The binder covers a mostly hydrophobic patch of helices near the C-terminal end of the target, an ankyrin repeat protein from a flowering plant (Pentapetalae), with polar and charged side chains at its rim. All structures and effects on binding here come from computational prediction rather than measurement.

Target sequence: MTEDFAQSILKIGEGRTGLALEILRLKPSLGKKLNLDDLSPLHLALGNGHTNTVRRLVKHDSDLIRIPGREGITLLHYAVEKEDIDLLIYFLIVCPSSINDWTVRDETAVHIAVRNSF

Starting binder: DELEELEEELIEEMLEDLIELLEAQGFTEEQAREMIENPEEYEERYPEAVYDIREYLRDRRLVRALFRALRRRRQ

Folding the sequences together gives this model.
């Protein structure tokens, strides 16, 4: 991964929404790249608590919800695992197809929700 | 009931998106709704449309399962 690449990923993960939107407008493929820990820029932004930045970015490009990160975890899987119901529903409104995505442990969002209900 | 409203909103949005997709394929809204209710009657003639309909039906089933699980957790 080039240094320019890593810097762009870090900038998106820092939660500056306007900058993140501009980076993805100029080079959309950056939203789909994983860092050395197998995390996309949006996985990093969510992990850093920048939920509003993530909402704005996926509204711009809904396919970003379906990018698998570490262990095949997408943003939808992350939202259900963290039990963030508002974010989960927002992601499903934006990208309903993500309900079909599987992690490497053979779990969809439904499987995670059922497991969490015990 | 907050979860019920959100579930209904999501399913309605998914249905509206499907109808728009079918209209882009050349069907009227009325034809689209008929096909959604009876997809097997159109499978041979319109396999692309029926594939999209069946994908929606599978997604809808999973969304309902998700909300059922969410409601159990809240109990």
């Amino acid at each position: 991964m080039t240094e320019d690449f890593a810097q762009s990923i870090l900038k998106i993960g820092e939660g500056r929404t306007g900058l993140a939107l501009e980076i993805l407008r100029l080079k959309p493929s950056l939203g789909k790249k994983l860092n050395l820990d197998d995390l996309s820029p949006l996985h990093l932004a969510l992990g850093n608590g920048h939920t509003n930045t993530v909402r704005r970015l996926v509204k711009h490009d809904s396919d970003l919800i379906r990018i698998p990160g570490r262990e095949g975890i997408t943003l939808l899987h992350y939202a259900v695992e963290k039990e963030d119901i508002d974010l989960l529903i927002y992601f499903l409104i934006v990208c309903p197809s993500s309900i079909n995505d599987w992690t490497v442990r053979d779990e969809t969002a439904v499987h995670i929700a059922v497991r969490n209900s015990f | 009931d907050e979860l019920e409203e959100l579930e209904e909103e999501l399913i309605e949005e998914m249905l509206e998106d499907l109808i728009e997709l079918l209209e882009a394929q050349g069907f009227t809204e009325e034809q689209a709704r008929e096909m959604i209710e009876n997809p097997e009657e159109y499978e041979e003639r319109y396999p692309e449309a029926v594939y999209d309909i069946r994908e929606y039906l599978r997604d809808r089933r999973l969304v309902r399962a998700l909300f059922r699980a969410l409601r159990r957790r809240r109990q």

The binder uses its first and fourth helices. Each step makes substitutions in the best design so far, initially the starting binder, and is judged against it.

## Step 1

Q: Binder R58 hydrogen-bonds to target N100, V63 grazes target I99, and A69 rests on target A113 and V114. What is the predicted consequence for binding of R58->Q, V63->E and A69->K?

A: Decline, a large one. No reliable binding pose emerges. Lysine may be too long for alanine's spot, though the other substitutions could contribute.

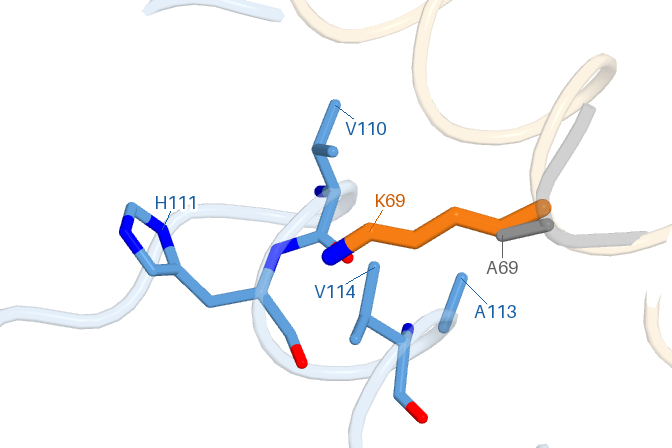
A69->K, overlaid on the earlier pose, near target V110, A113 and V114, with the old side chain gray, the new one orange and target residues blue. Only one of the repeated predictions is pictured each time, with dashes for its possible hydrogen bonds; the text follows the consensus of the predictions, so the two can differ.

## Step 2

Q: Binder D59 touches target I99 and hydrogen-bonds to N100, while L66 sits against target L88, I99 and V110. Are D59->F, L66->Y and A69->Y predicted to compromise binding?

A: Yes, severely, and the binder cannot be placed with confidence. Phenylalanine cannot keep the hydrogen bond, and the aromatic rings probably crowd the interface.

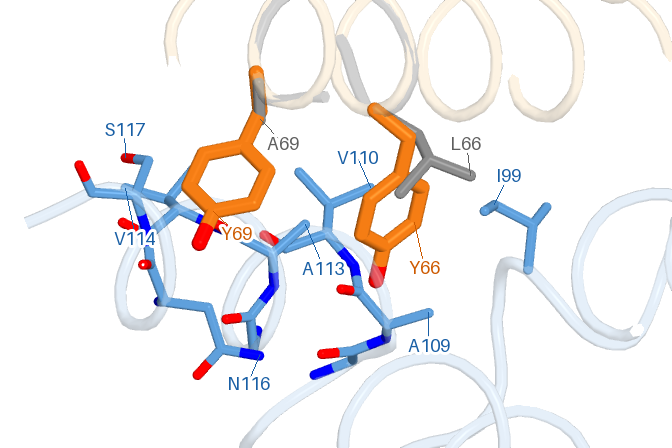
L66->Y and A69->Y, overlaid on the earlier pose, near target I99, V110, A113 and V114.

## Step 3

Q: Binder L10 lies on target L92 and I93, L62 on I99 and V110, and F67 on I89. With L10->Y, L62->G and F67->L, is predicted binding increased, decreased or unchanged?

A: Greatly decreased, with no dependable pose. Hydrophobic contacts may be disrupted at each site, and glycine also tends to destabilize helices.

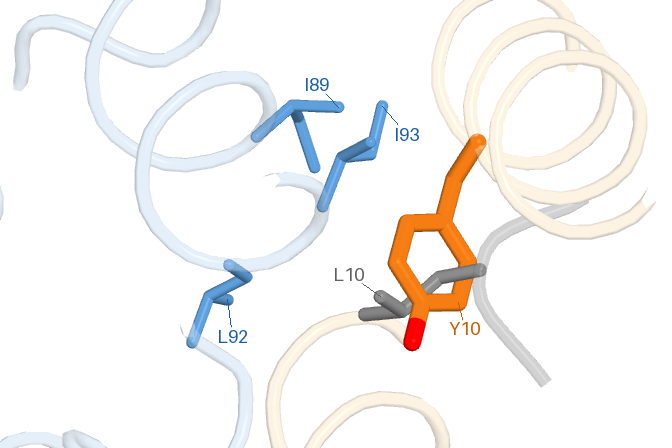
L10->Y beside target I89, L92 and I93.

## Step 4

Q: Binder E9 brushes target I93, F67 covers I89, and R73 forms a salt bridge with target E83 and touches S117. What verdict describes the modelled effect of E9->K, F67->Y and R73->L?

A: Decline. It is steep, and the pose becomes uncertain. Leucine cannot pair with a carboxylate, so losing the salt bridge is one plausible cause.

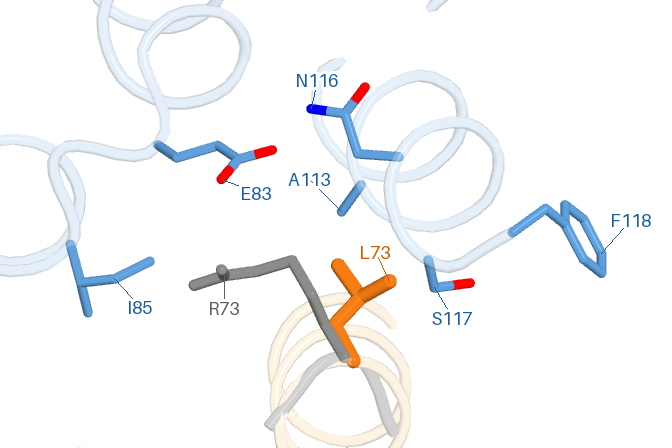
R73->L, overlaid on the earlier pose, near target E83, N116 and S117.

## Step 5

Q: Binder L62 meets target I99 and V110, A65 skims V110, and A69 faces A113 and V114. Do L62->F, A65->S and A69->I compromise predicted binding?

A: Yes, badly. No convincing complex forms. Phenylalanine and isoleucine keep their sites hydrophobic but enlarge them, suggesting that fit matters as well as chemistry.

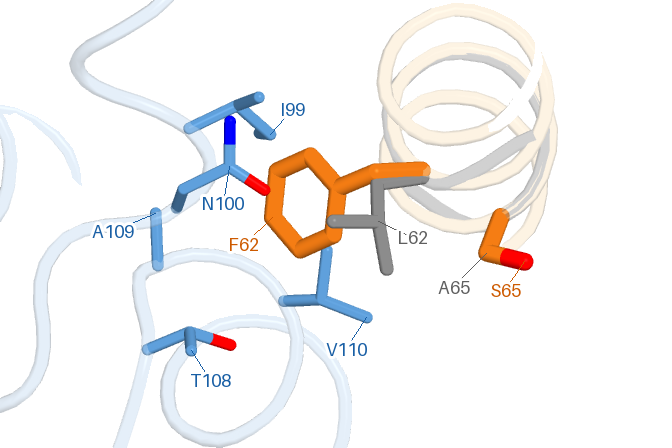
L62->F and A65->S, overlaid on the earlier pose, near target I99, N100 and V110.

## Step 6

Q: Binder L10 touches target L92 and I93, while L66 and L70 both reach target L88. Do L10->A, L66->F and L70->Q raise computed binding, lower it or leave it unchanged?

A: They lower it sharply, leaving no trustworthy pose. One leucine shrinks, one grows and one turns polar, and any of these could spoil the hydrophobic packing.

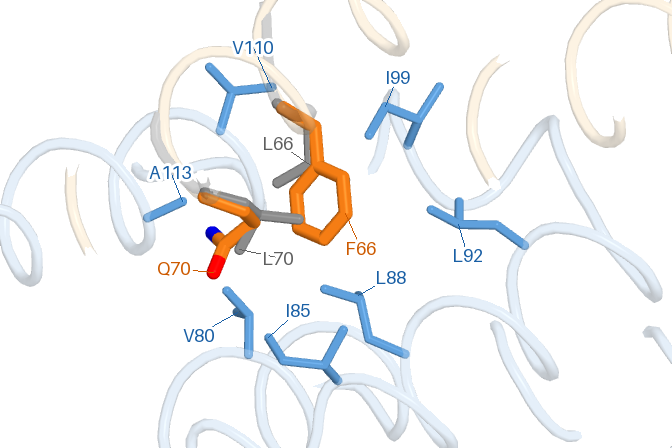
L66->F and L70->Q, overlaid on the earlier pose, near target I85, L88, I99 and V110.

## Step 7

Q: Binder F67 contacts target I89, A69 contacts A113 and V114, and R72 just reaches F118. How does predicted binding respond to F67->Y, A69->V and R72->F?

A: Decline, by a wide margin and without a settled pose. Even valine may be too bulky at binder position 69, but F67->Y also features in step 4 and is equally suspect.

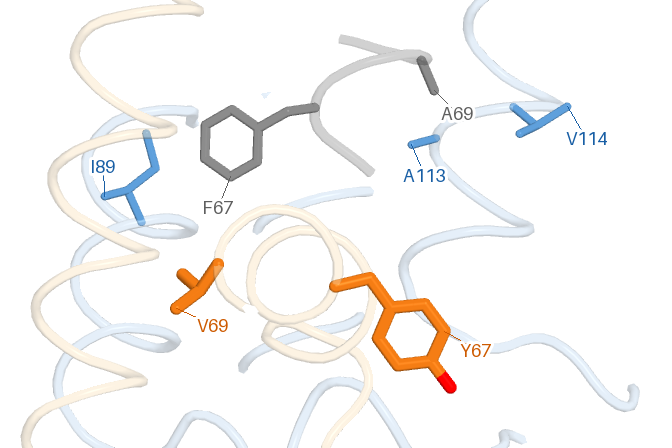
A69->V and F67->Y, overlaid on the earlier pose, near target I89, A113 and V114.

## Step 8

Q: Binder D1, F27 and E44 make no lasting contact with the target. Are D1->S, F27->I and E44->R expected to compromise binding?

A: No, predicted binding is about the same. The new side chains also stay clear of the target, which probably explains it. They are not kept.

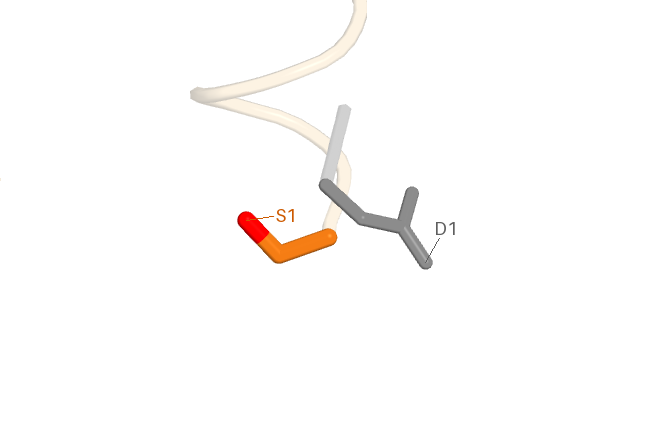
D1->S, with no target residue close enough to draw.

## Step 9

Q: Binder N38 and E55 have no steady target partner, while L66 nestles among target L88, I99 and V110. With N38->R, E55->L and L66->Y, is modelled binding increased, decreased or unchanged?

A: Heavily decreased, and the pose is unreliable. Only L66->Y alters an existing contact, so an oversized tyrosine is the likeliest cause, although it is not tested alone.

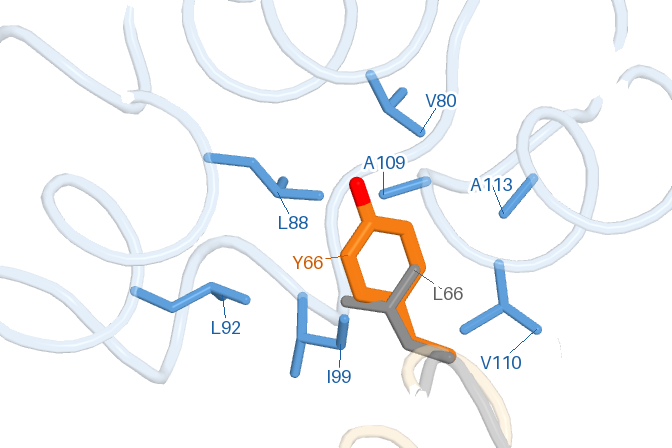
L66->Y, overlaid on the earlier pose, among target V80, L88, I99 and V110.

## Step 10

Q: Binder R58 bonds to target N100, R72 grazes F118, and R73 pairs with E83. Which word sums up the predicted effect of R58->S, R72->N and R73->H?

A: Decline, a severe one, with no credible placement. The shorter side chains may fail to reach their partners, and mostly neutral histidine is a poor substitute in a salt bridge.

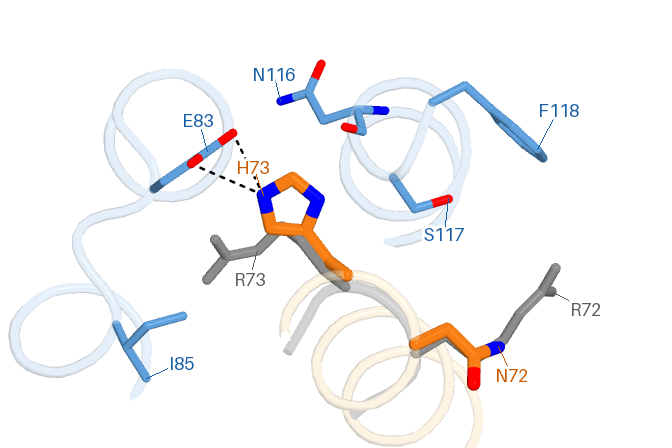
R73->H and R72->N near target E83, S117 and F118.

## Step 11

Q: Binder L10 rests on target L92 and I93, A69 on A113 and V114, and R72 lightly on F118. Do L10->M, A69->Y and R72->M compromise computed binding?

A: Yes, greatly, and the binder's position is left uncertain. The methionines look like milder changes, so suspicion falls on a large ring replacing alanine.

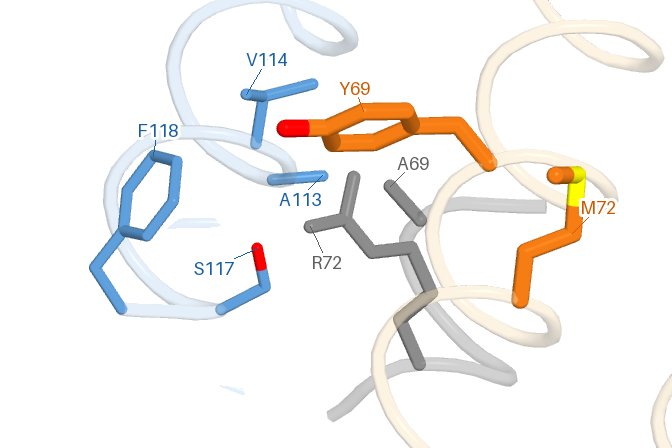
A69->Y and R72->M, overlaid on the earlier pose, near target A113, V114 and F118.

## Step 12

Q: Binder L6 lies on target I89, D59 contacts I99 and N100, and A65 skims V110. With L6->E, D59->N and A65->R, is predicted binding increased, decreased or unchanged?

A: Increased, making this the best design so far. Binder N59 keeps the aspartate's contacts without its charge, R65 settles against target V110, and R72 gains packing with target F118. Binder E6 still touches I89 but brings a like charge near target D86. Better packing or the neutral amide may outweigh that repulsion, though their effects cannot be separated.

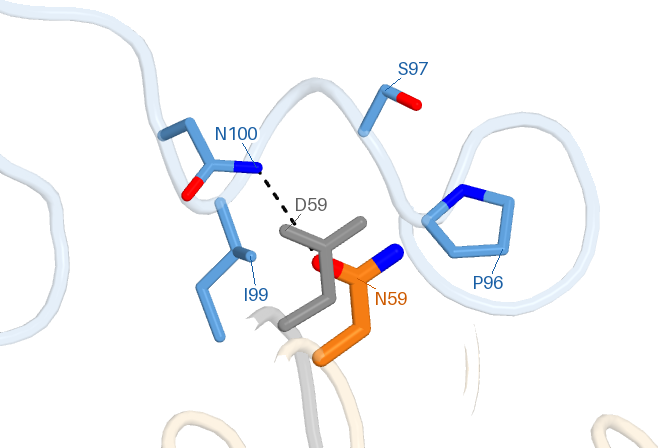
D59->N beside target P96, I99 and N100.

## Step 13

Q: Binder E6 touches target I89 near D86, D17 brushes I93, and E41 has no stable contact. What is the modelled consequence of E6->Q, D17->N and E41->R?

A: Improvement, and all three are carried forward. Binder Q6 hydrogen-bonds to target D86 and stays on I89, while N17 still only brushes I93 and R41 remains off the interface. Binder L3 gains target I85, R73 gains packing with E83 and N116, and R72 loses S117 and F118. Trading repulsion for a hydrogen bond is the likeliest reason, although not an isolated one.

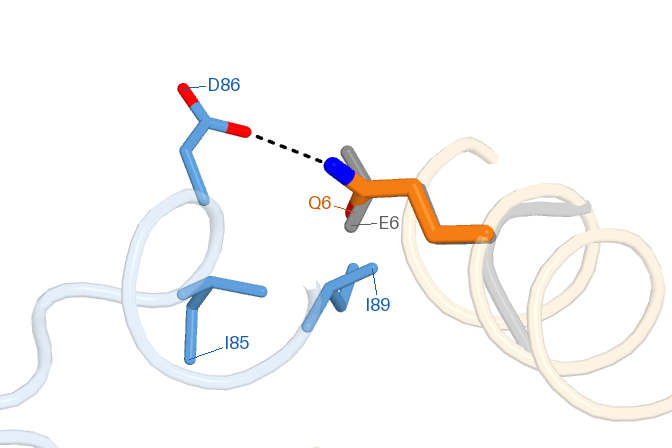
E6->Q beside target I85, D86 and I89.

## Step 14

Q: Binder L62 now leans on target I99, while L18 and Y56 have no regular target contact. Are L18->F, Y56->F and L62->N predicted to compromise binding?

A: No, they strengthen it in the prediction, giving a new best design so far. Binder N62 keeps I99 and adds a hydrogen bond to target N100, though V63 loses I99. An amide seems to suit this boundary between hydrophobic and polar surface. The phenylalanines stay off the target but could help indirectly.

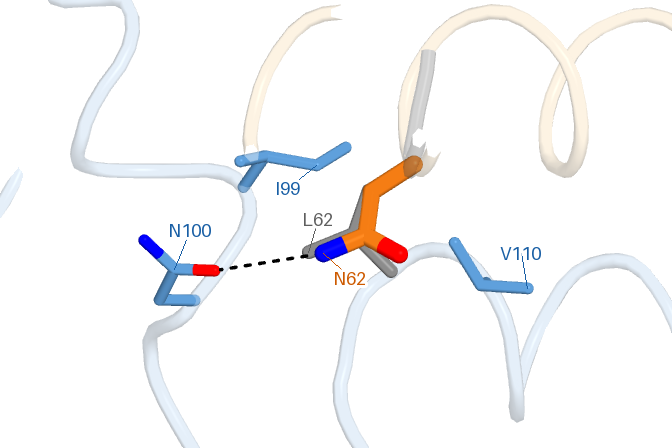
L62->N beside target I99, N100 and V110.

## Step 15

Q: Binder Q6 contacts target D86 and I89, R65 lies on V110, and L66 sits among V80, L88, I99 and V110. Do Q6->R, R65->P and L66->Q raise expected binding, lower it or leave it unchanged?

A: They lower it drastically, and no firm pose remains. Proline probably distorts the fourth helix, and glutamine puts a polar group in a hydrophobic pocket. Either could mask whatever R6 does.

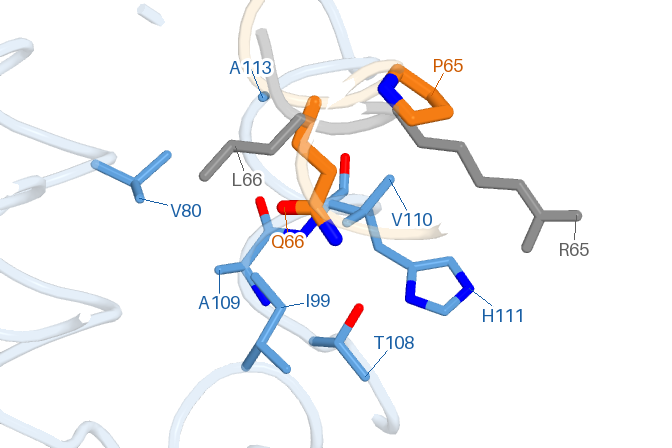
L66->Q and R65->P, overlaid on the earlier pose, near target V80, I99 and V110.

## Step 16

Q: Binder D1, L15 and L57 have no consistent target contact. What verdict describes the predicted effect of D1->S, L15->E and L57->N?

A: None, or nearly none, presumably because the replacements also lie off the interface. Binder V63 regains target I99 to no evident benefit, and the variant is set aside.

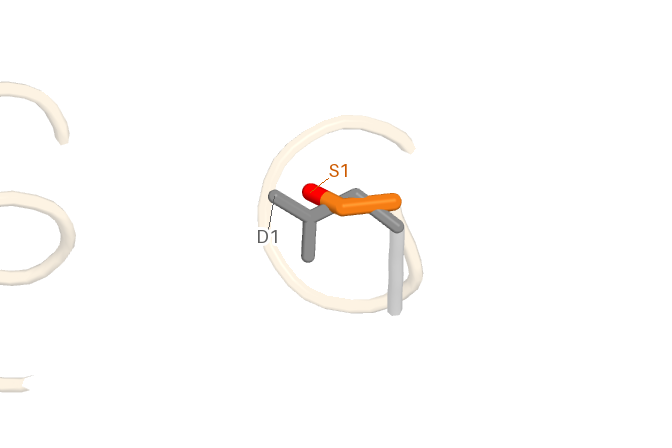
D1->S, with no target residue near enough to show.

## Step 17

Q: Binder A69 rests on target A113 and V114, and L70 on I85. Binder R73 pairs with target E83, touches A113 and hydrogen-bonds to the R115 backbone. Do A69->S, L70->E and R73->V compromise modelled binding?

A: Yes, clearly, though a pose survives. Binder S69 keeps alanine's contacts, E70 stays on I85 but nears the like-charged target E83, and V73 merely touches N116 and S117. Binder N62 loses its bond to N100, and L66 trades target V110 for A109. Replacing attraction to E83 with repulsion probably drives the loss.

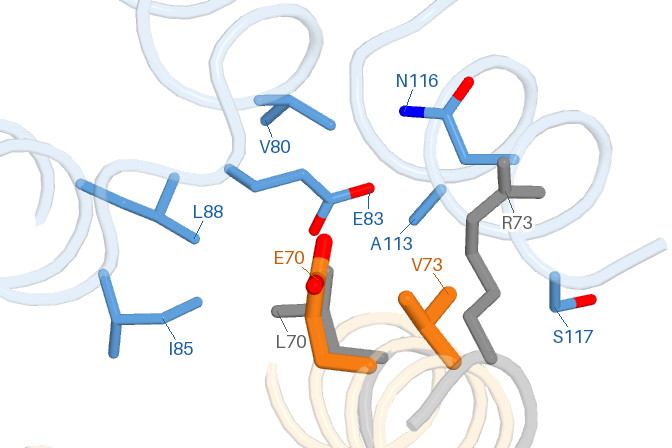
R73->V and L70->E near target E83, I85, N116 and S117.

## Step 18

Q: Binder L10 now spans target I89, L92 and I93, A69 meets A113 and V114, and R73 pairs with E83. With L10->F, A69->G and R73->M, is predicted binding increased, decreased or unchanged?

A: Strongly decreased, with no believable pose. Methionine lacks the charge for the salt bridge, glycine gives up alanine's packing, and phenylalanine may crowd its site.

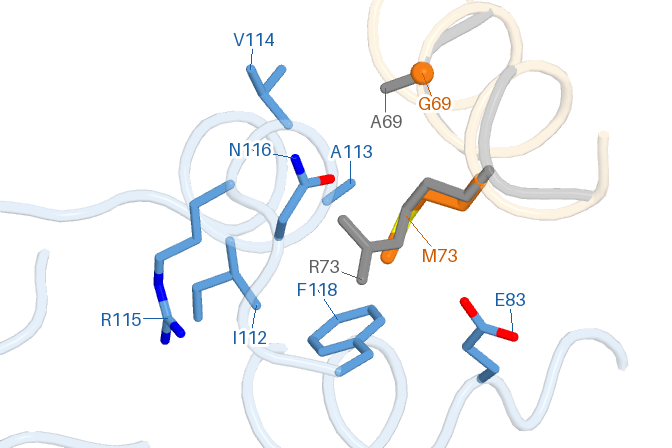
R73->M and A69->G, overlaid on the earlier pose, near target E83, A113, V114 and R115.

## What the predictions favor

The best design overall comes from step 14. It has a confidently modelled interface and is predicted to bind far better than the start. It carries L6->Q, D17->N, L18->F, E41->R, Y56->F, D59->N, L62->N and A65->R.

Final binder: DELEEQEEELIEEMLENFIELLEAQGFTEEQAREMIENPERYEERYPEAVYDIREFLRNRRNVRRLFRALRRRRQ

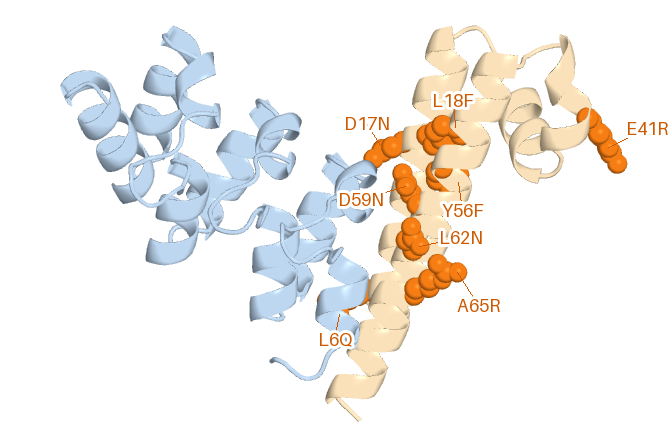
The final complex, with the target pale blue, the binder pale orange and side chains that differ from the start as orange spheres.

Because substitutions come in groups, preferences at single positions are inferences. At the center, the predictions favor keeping the binder's hydrophobic side chains: L66 among target V80, L88, I99 and V110, L10 on I89, L92 and I93, F67 on I89, and L3 and L70 on I85. Binder position 69 appears to need a small side chain, preferably alanine, against target A113 and V114.

At the rim, they favor binder Q6 hydrogen-bonding to target D86, N59 and N62 bonding to target N100, R65 lying along V110, and positively charged R73 pairing with E83. They disfavor bulk at binder position 69, aromatic or polar replacements for L66, loss of R73, acidic side chains near target E83 or D86, and proline or glycine in the fourth helix.